# Edits to an antibody Fv modelled against a carrot DBD domain-containing protein

The target was the glabrous enhancer-binding protein-like DBD domain-containing protein of Daucus carota subsp. sativus, possibly a single domain of it.

Target sequence: MEVMKSAPIITKVFTQKDEIKLLKSMIRYKSEKSRDATSDLADFTDFVKPLSFPASKTQVGGKIQRLRTKFRNNFKREKHGKKPIGYFNKHQCQLYGLSKKIWATLVQVDSDDEEGVGNDN

Starting Fv, numbered sequentially along each chain: VH: QVQLQQPGAELVMPGASVKLSCKASGYILDLDDIHWVKQRPGEGLEWIGEIFPLIGTTNDNQKFKGKATLTVDKSSSTAYMQLSSLTSEDSAVYYCAREDDKNPKIDGMDYWGQGTSVTVSS VL: DIQMTQSPSSLSASLGGKVTITCKASQDVYIYFAWYQHKPGKGPRLLIHYAKYLAPGIPSRFSGSGSGRDYSFSISNLEPVDIATYYCLQNGDDDTFGAGTKLELK

Here is the predicted structure of the unmutated complex.
Amino acid sequence: MEVMKSAPIITKVFTQKDEIKLLKSMIRYKSEKSRDATSDLADFTDFVKPLSFPASKTQVGGKIQRLRTKFRNNFKREKHGKKPIGYFNKHQCQLYGLSKKIWATLVQVDSDDEEGVGNDN
Amino acid sequence: QVQLQQPGAELVMPGASVKLSCKASGYILDLDDIHWVKQRPGEGLEWIGEIFPLIGTTNDNQKFKGKATLTVDKSSSTAYMQLSSLTSEDSAVYYCAREDDKNPKIDGMDYWGQGTSVTVSS
Amino acid sequence: DIQMTQSPSSLSASLGGKVTITCKASQDVYIYFAWYQHKPGKGPRLLIHYAKYLAPGIPSRFSGSGSGRDYSFSISNLEPVDIATYYCLQNGDDDTFGAGTKLELK
Repeated sequence: MEVMKSAPIITKVFTQKDEIKLLKSMIRYKSEKSRDATSDLADFTDFVKPLSFPASKTQVGGKIQRLRTKFRNNFKREKHGKKPIGYFNKHQCQLYGLSKKIWATLVQVDSDDEEGVGNDN
Repeated sequence: QVQLQQPGAELVMPGASVKLSCKASGYILDLDDIHWVKQRPGEGLEWIGEIFPLIGTTNDNQKFKGKATLTVDKSSSTAYMQLSSLTSEDSAVYYCAREDDKNPKIDGMDYWGQGTSVTVSS
Repeated sequence: DIQMTQSPSSLSASLGGKVTITCKASQDVYIYFAWYQHKPGKGPRLLIHYAKYLAPGIPSRFSGSGSGRDYSFSISNLEPVDIATYYCLQNGDDDTFGAGTKLELK
């Protein structure tokens, strides 16, 4: 409208408590609805409210995707004998533990990404 | 109705340790957080910390680092707080409390134990 | 650590009256704010959570408002059962209680 928000990403962001609530709610949503939160993101967005700000369905979906990506990277690190990034941070440990409950079975399907055979040698 | 059962009183010697119990008279679900709160005579409520039983992590008030240790035994539905190196400043009522696991839209300690009165004798 | 400044420390009011208690947090705690009632010999009772929503079973004569750092709690139509100590709590970054407000009836 007035000034483009070119520099600061000072728009609303999920707090640490929002992130924990989001993941806990995904676990409960599956238990109560017998389906994943992402199968009906609009319903899940209403299910998880309130958060620290009035998050849209798009914002919730994007945050879920970023948390899943962080988990997959850490899970692959752990499978290769490395520690998850942030393993000594209590918040990051809680995120990883909750994420494991949600996604661990989904990332065990394909080993091709782990071999490094495609790195042009 | 879910209730949190705590012993009424504990009399302990200075320098000793005590392990306070908080038994759910039902089932502690994995998604419940269990909180511990201190109140000295004539003083207000003070948050000690919480434990998340699903993954076993704790969130502790830094003031109680080294003093209080939170654990859970899920098989007996009992949360514990061990207080170490007791002094007269540890004489207080200690409450356990639960965040409701049945309604994710509630944010707070909605079920409380009656408290355990710990007296550290001279 | 987030510090909480609760005011007043005590107050006295008449049956049927209204009282207001305030808390100020040292940082933004957004909606993660609650109010508790505590009577001697019993565990505390959750009255208000998410700054303004009544907990289940709490009468509508209790209310809460606020955001950011400044929060208010009111009791209308005071009854004898409302004699208690009231605490605010921020729960956005760990938990911090206010110092409490002791309510007495005249």

All structures and binding outcomes described here came from prediction, and none was measured.

## 1. Heavy F52L

With heavy F52L, predicted binding improved. In CDR-H2, the phenylalanine had rested against target K24 and L98, both in helices, and the leucine kept these partners. Heavy L31 also reached target K24, while heavy P104 lost target F47. A smaller, more flexible hydrophobic group may have fitted better between the target's leucine and the aliphatic stem of its lysine. This variant became the baseline.

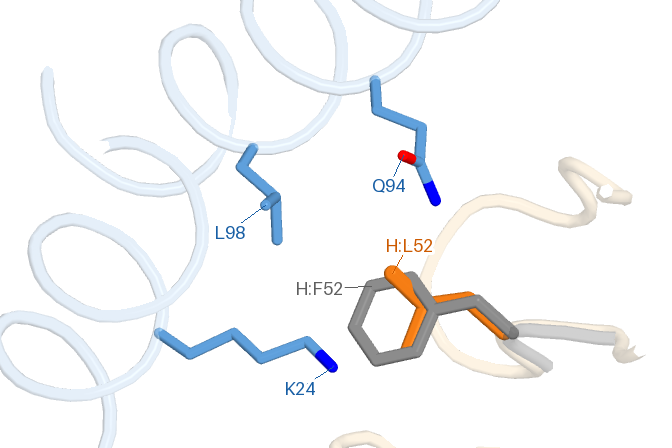
Heavy F52L beside target K24, Q94 and L98, with the old side chain in gray, the new one in orange and target residues in blue. Only one of the repeated predictions is pictured each time, with dashes for its possible hydrogen bonds; the description keeps to bonds found in a majority of the models.

## 2. Heavy K102S + light A55L

Following heavy K102S + light A55L, computed affinity stayed near that of the baseline. Neither heavy 102 in CDR-H3 nor light 55 in CDR-L2 engaged the target consistently before or after, which probably explained the tolerance. Light Y32 traded its packing against target D18 for a hydrogen bond to the backbone of target S52. Neither edit was kept.

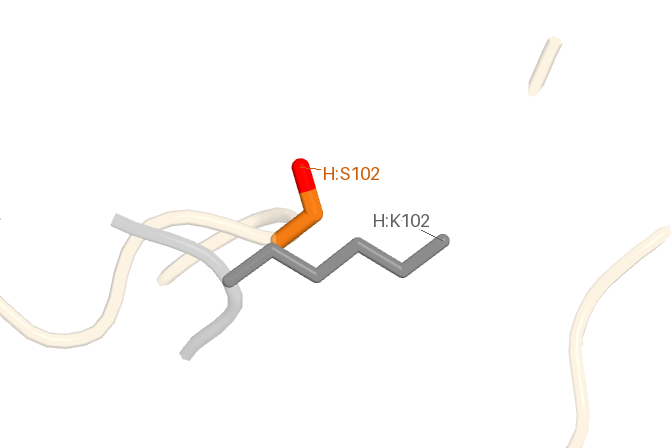
Heavy K102S, with no target residue near enough to be drawn.

## 3. Heavy T57L + heavy K105I + light Y30Q

Versus the baseline, heavy T57L + heavy K105I + light Y30Q was predicted to be the weaker binder. In CDR-H3, heavy K105 had donated hydrogen bonds to the backbone of target D46 and K49, where a helix gives way to a loop. Isoleucine, lacking a side-chain donor, made no lasting contact. In CDR-L1, light Y30 had covered target T15 and S52, which glutamine only grazed, and neighboring light I31 lost target P50 and L51.

Heavy L57 in CDR-H2 added target C93 to the threonine's contact with Q94, and heavy D101 gained a salt bridge to target R28. The losses along the target loop plausibly outweighed these gains, although no edit was isolated. The baseline was retained.

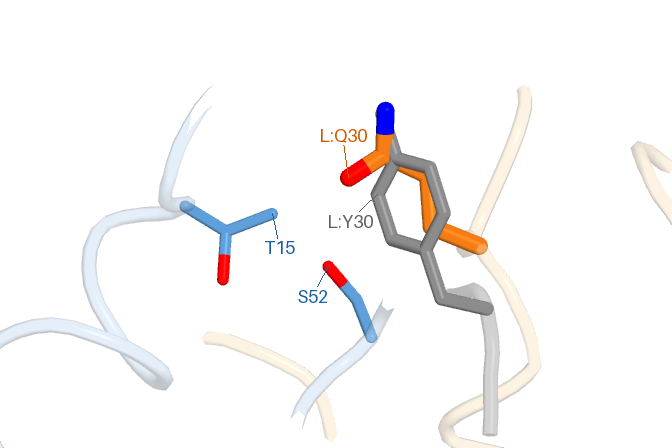
Light Y30Q beside target T15 and S52.

## 4. Heavy I55V + heavy P104Q

For heavy I55V + heavy P104Q, modelled binding was essentially unaffected. Heavy I55 in CDR-H2 had lain along a target helix, touching Q94, G97, L98 and K101, and the shorter valine kept only G97 and K101. In CDR-H3, proline's packing against target R28 gave way to a glancing glutamine contact with R28 and F47. A salt bridge from heavy D101 to target R28 and packing of light Y32 against target K21 may have compensated. The edits were not carried forward.

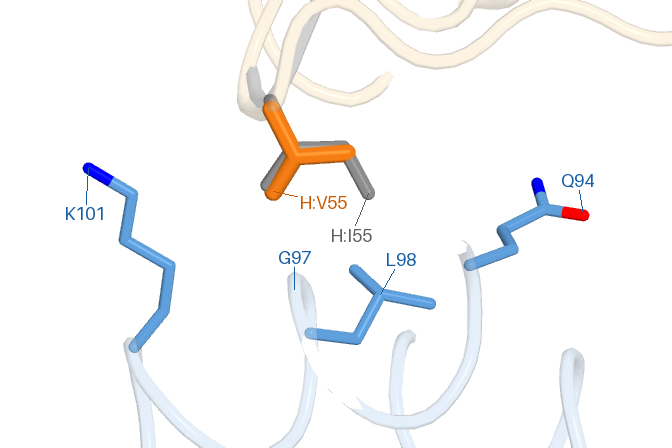
Heavy I55V beside target Q94, G97, L98 and K101.

## 5. Heavy N59H + heavy P104Y + light I31H

After heavy N59H + heavy P104Y + light I31H, predicted affinity remained at about the baseline level. Heavy N59 in CDR-H2 had only brushed target K90 and Q94, whereas histidine hydrogen-bonded to Q94. Tyrosine at heavy 104 kept target R28 and extended to F47, a suitable neighbor for an aromatic ring.

In CDR-L1, the more polar histidine gave up the packing of light I31 against target P50, L51 and S52, though light Y32 took over L51. Light Y50 also lost its hydrogen bond to target K21. Gains and losses appeared to cancel, and the baseline stood.

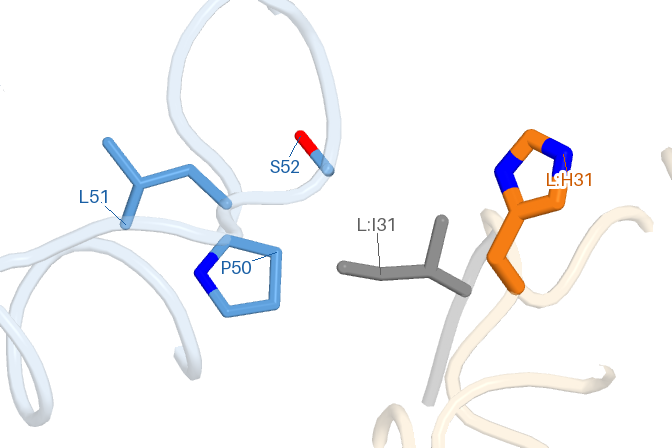
Light I31H beside target P50, L51 and S52.

## 6. Heavy L52Y + light Y30L

Heavy L52Y + light Y30L was computed to bind far more weakly than the baseline. Tyrosine at heavy 52 lost the leucine's packing against target K24 and L98, making only marginal contact with K24 and Q94, and heavy L31 also lost K24. Leucine at light 30 kept target S52 but not T15. Since phenylalanine had already fared worse than leucine at heavy 52, a bulky ring there was a likely liability, though the light edit may have contributed. Both were discarded.

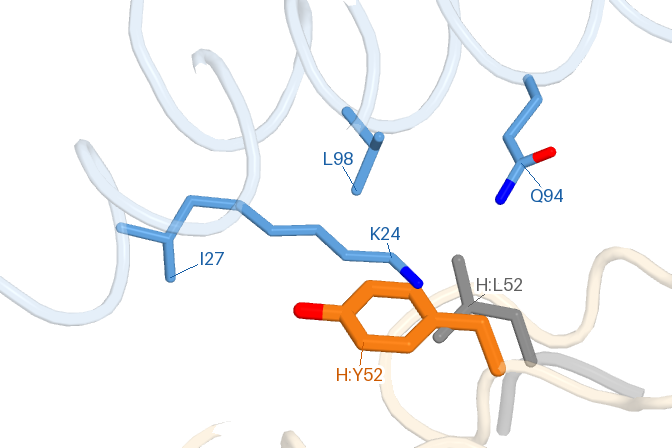
Heavy L52Y beside target K24, I27, Q94 and L98.

## 7. Heavy P104Q + light Y32R

With heavy P104Q + light Y32R, predicted binding suffered greatly. Light Y32 in CDR-L1 had packed against target K17, D18 and S52 and hydrogen-bonded to D18. Arginine looked well connected, keeping K17 and S52, forming a salt bridge with D18 and hydrogen-bonding to T15 and S52. Heavy Q104 left target R28 for hydrogen bonds with K21 and S25.

However, heavy D107 lost its salt bridge to target K17, and light Y30 and I31 lost some packing against the target loop. Because heavy P104Q had been tolerated in variant 4, the arginine was the likelier cause, perhaps through loss of the ring and added positive charge near target K17 and K21. The baseline was unchanged.

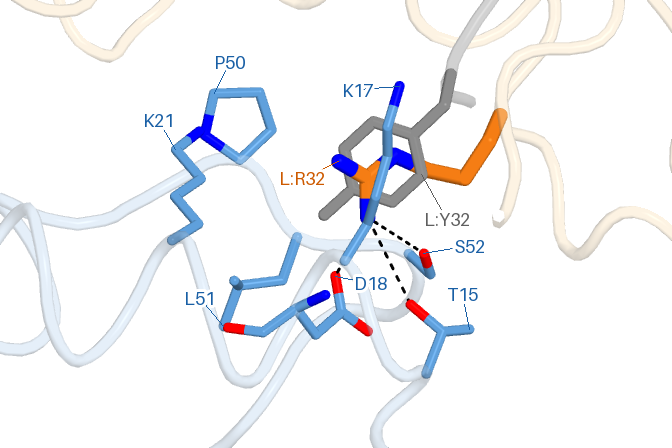
Light Y32R among target T15, K17, D18, K21, P50, L51 and S52.

## 8. Light I31V + light Y50D

Following light I31V + light Y50D, modelled affinity decreased relative to the baseline. Valine at light 31 lost target P50 and only skimmed L51 and S52. In CDR-L2, aspartate still touched target P50 but lacked the tyrosine's hydrogen bond to K21, and it formed no salt bridge with that lysine despite the complementary charge. Both replacements were probably too short for their partners, and new contacts from light Y32 to target L51 and S52 did not make up the difference. Neither edit was adopted.

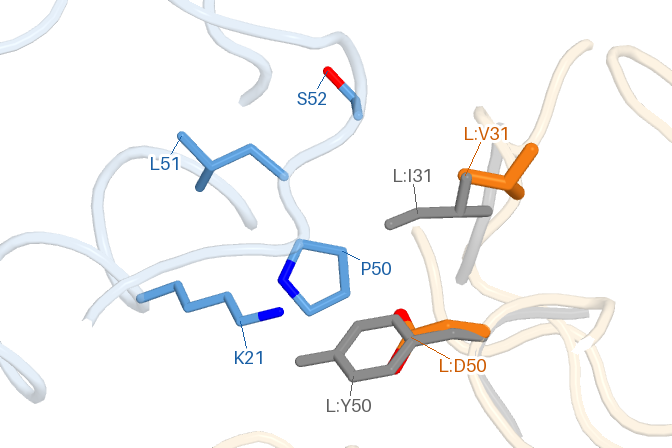
Light I31V + light Y50D beside target K21, P50, L51 and S52.

## 9. Heavy L52I + heavy K102L

Versus the baseline, heavy L52I + heavy K102L was predicted to be about an equally good binder. Isoleucine at heavy 52 lost target L98 and only just reached K24 and Q94, while heavy L31 lost target K24, I27 and R28. Leucine at heavy 102, unlike the lysine, settled against target K24 and R28, presumably along their aliphatic stems. Heavy T57 and N59 gained hydrogen bonds to target Q94, and the heavy P104 backbone gained one to target K21. Contacts seemed to be redistributed without net benefit, and the baseline was kept.

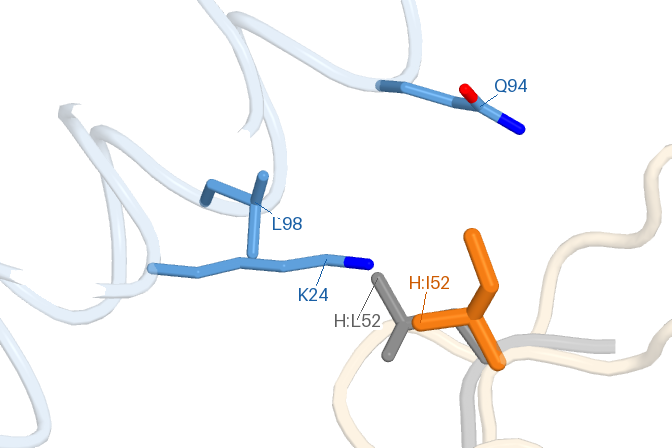
Heavy L52I beside target K24, Q94 and L98.

## 10. Heavy L54I + heavy K102S + light D94N

For heavy L54I + heavy K102S + light D94N, computed binding improved. Isoleucine at heavy 54 in CDR-H2 lay against target K101, as leucine had. Heavy 102 and light 94, the latter in CDR-L3, had no persistent target contact in either form. A hydrogen bond appeared between the heavy T58 backbone and target K90, suggesting a small adjustment of CDR-H2. The contacts explained little else, and heavy K102S had shown no benefit in variant 2, so no single edit could be credited. All three entered the baseline.

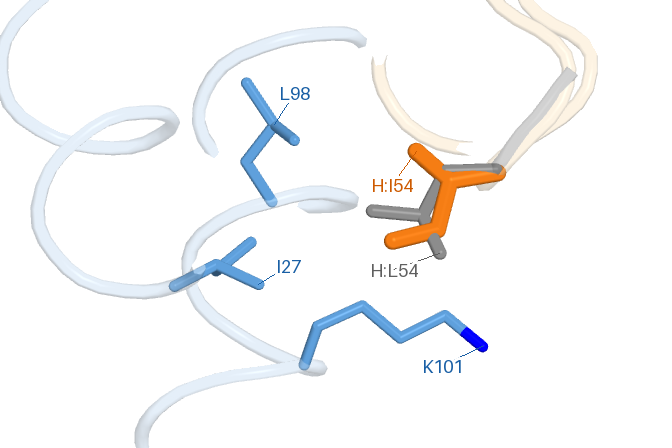
Heavy L54I beside target I27, L98 and K101.

## 11. Light G92D

After light G92D, predicted affinity was roughly maintained. The glycine in CDR-L3 had made only slight contact with target K17, and aspartate merely brushed T15 and K17 without forming a salt bridge. Elsewhere, heavy D101 paired with target K24 and heavy I54 reached target I27, while heavy L52 lost target K24 and L98 and heavy T57 lost target Q94. Placing an acid near a lysine was apparently not enough, and the edit was dropped.

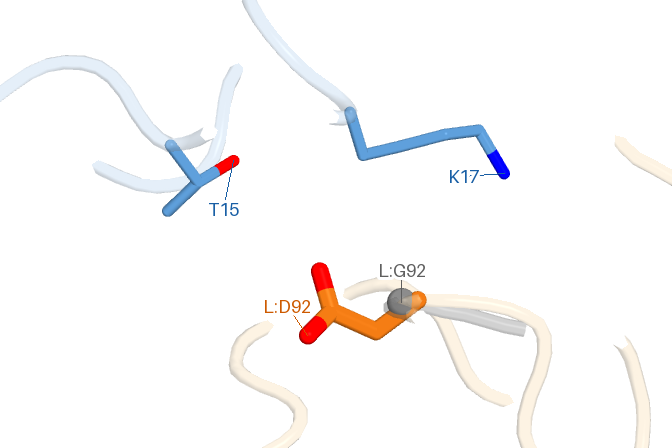
Light G92D beside target T15 and K17.

## 12. Heavy S102E + light Y32I

Heavy S102E + light Y32I was modelled as a far weaker binder than the baseline. The complex could not be placed reliably, so no new contacts could be assigned. Heavy S102 had not engaged the target, whereas light Y32 had packed against target K17 and S52 and hydrogen-bonded to D18. Isoleucine has neither the ring nor the hydroxyl, making it the more plausible cause, although the glutamate was not tested alone. The baseline remained.

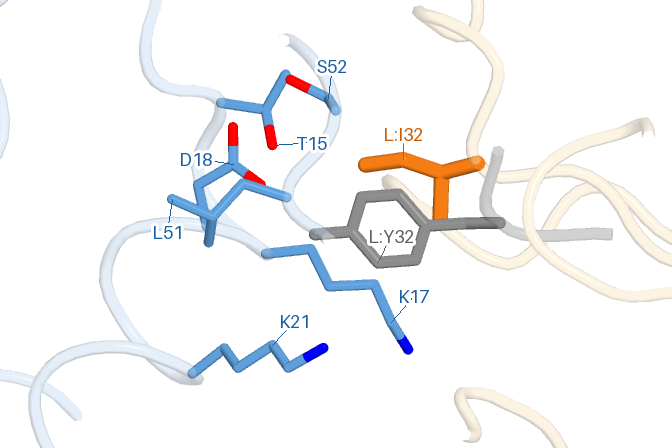
Light Y32I among target T15, K17, D18, K21, L51 and S52.

## 13. Heavy D101Y + light Y32L

With heavy D101Y + light Y32L, predicted binding fell sharply, and the arrangement of the complex was again too uncertain to interpret. The edits removed the acid in CDR-H3 that had paired with target R28 and the tyrosine that had bonded to target D18. Bulk at heavy 101 may have mattered, but the parallel with variants 7 and 12 pointed to light Y32. Neither edit was retained.

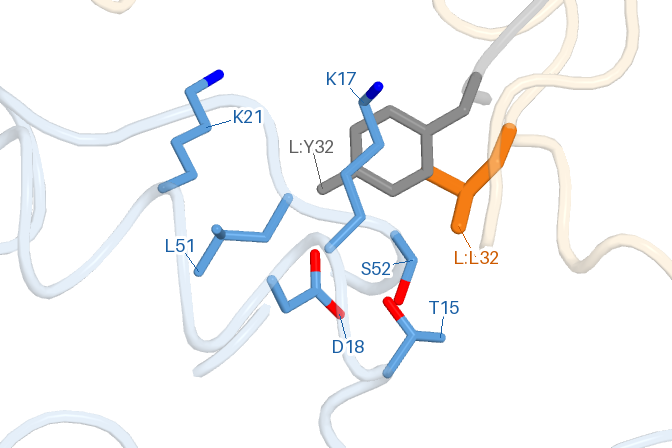
Light Y32L among target T15, K17, D18, K21, L51 and S52.

## 14. Heavy L29S + heavy D101G

Following heavy L29S + heavy D101G, computed affinity increased over the baseline. Heavy 29 in CDR-H1 had no stable target contact as leucine or serine. Glycine at heavy 101 gave up the salt bridge to target R28 and only grazed K24. Heavy S102 now lay against target R28, and the backbones of heavy L31 and P104 hydrogen-bonded to target K24 and K21, respectively. Heavy L52 lost target K24 and L98, and heavy I55 lost target K101. Glycine may have let CDR-H3 settle against the helix, but its effect was not separated from that of heavy L29S. Both edits were carried forward.

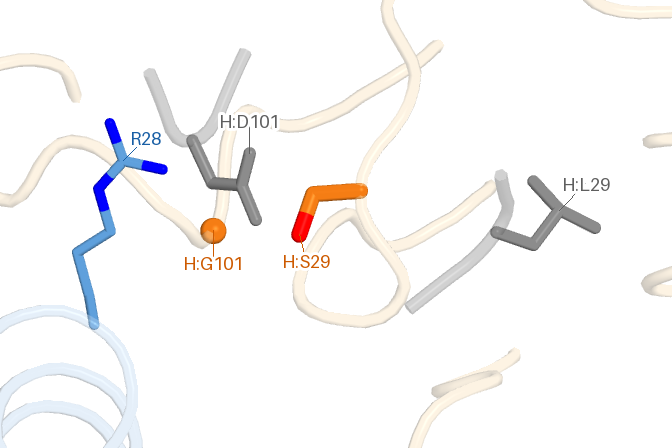
Heavy L29S + heavy D101G, with target R28 drawn.

## Final design and what the predictions favored

Variant 14 was the best design overall, carrying heavy L29S + F52L + L54I + D101G + K102S and light D94N. It had a confidently modelled interface and was predicted to bind far better than the starting Fv.

Final sequence: VH: QVQLQQPGAELVMPGASVKLSCKASGYISDLDDIHWVKQRPGEGLEWIGEILPIIGTTNDNQKFKGKATLTVDKSSSTAYMQLSSLTSEDSAVYYCAREDGSNPKIDGMDYWGQGTSVTVSS VL: DIQMTQSPSSLSASLGGKVTITCKASQDVYIYFAWYQHKPGKGPRLLIHYAKYLAPGIPSRFSGSGSGRDYSFSISNLEPVDIATYYCLQNGDNDTFGAGTKLELK

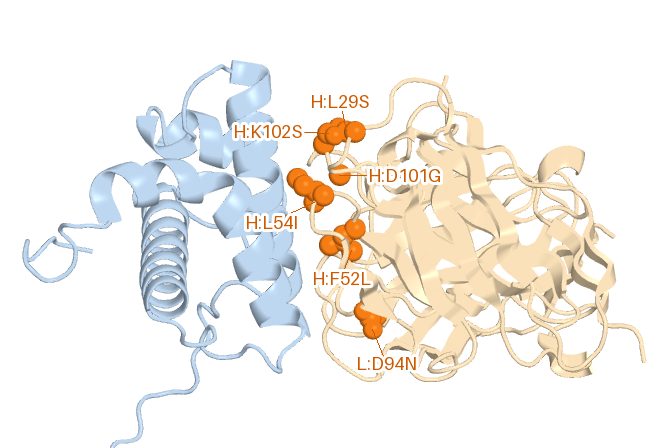
The final complex, with the target in pale blue, the binder in pale orange and side chains differing from the start as orange spheres.

On the light chain, the predictions favored keeping tyrosine at 32, with its ring against target K17 and S52 and a hydrogen bond to D18. Every variant replacing it fared far worse, although each carried another edit. They also favored large side chains along the target P50–S52 loop, supplied by light Y30, I31 and Y50, the last also bonding to target K21.

On the heavy chain, the favored design presented acids at 33, 60 and 107 to target K24, K90 and K17, none of them tested by substitution, and the K105 amine to the target backbone at D46, F47 and K49. Aliphatic heavy L31 covered target K24, I27 and R28, heavy I54 and I55 lined the target Q94–K101 helix, and polar heavy T57 and N59 bonded to target Q94. Heavy 52 favored an aliphatic side chain, even though its direct contacts faded in the final model. Heavy 102 and 104 accepted varied chemistry, and heavy 101 did not need its charge.

The predictions argued against an aromatic ring at heavy 52, against replacing light Y32 and, less firmly, against removing the heavy K105 amine or shortening the light-chain side chains along the target loop. Although the site was rich in lysine, the acids introduced near it brought no predicted gain.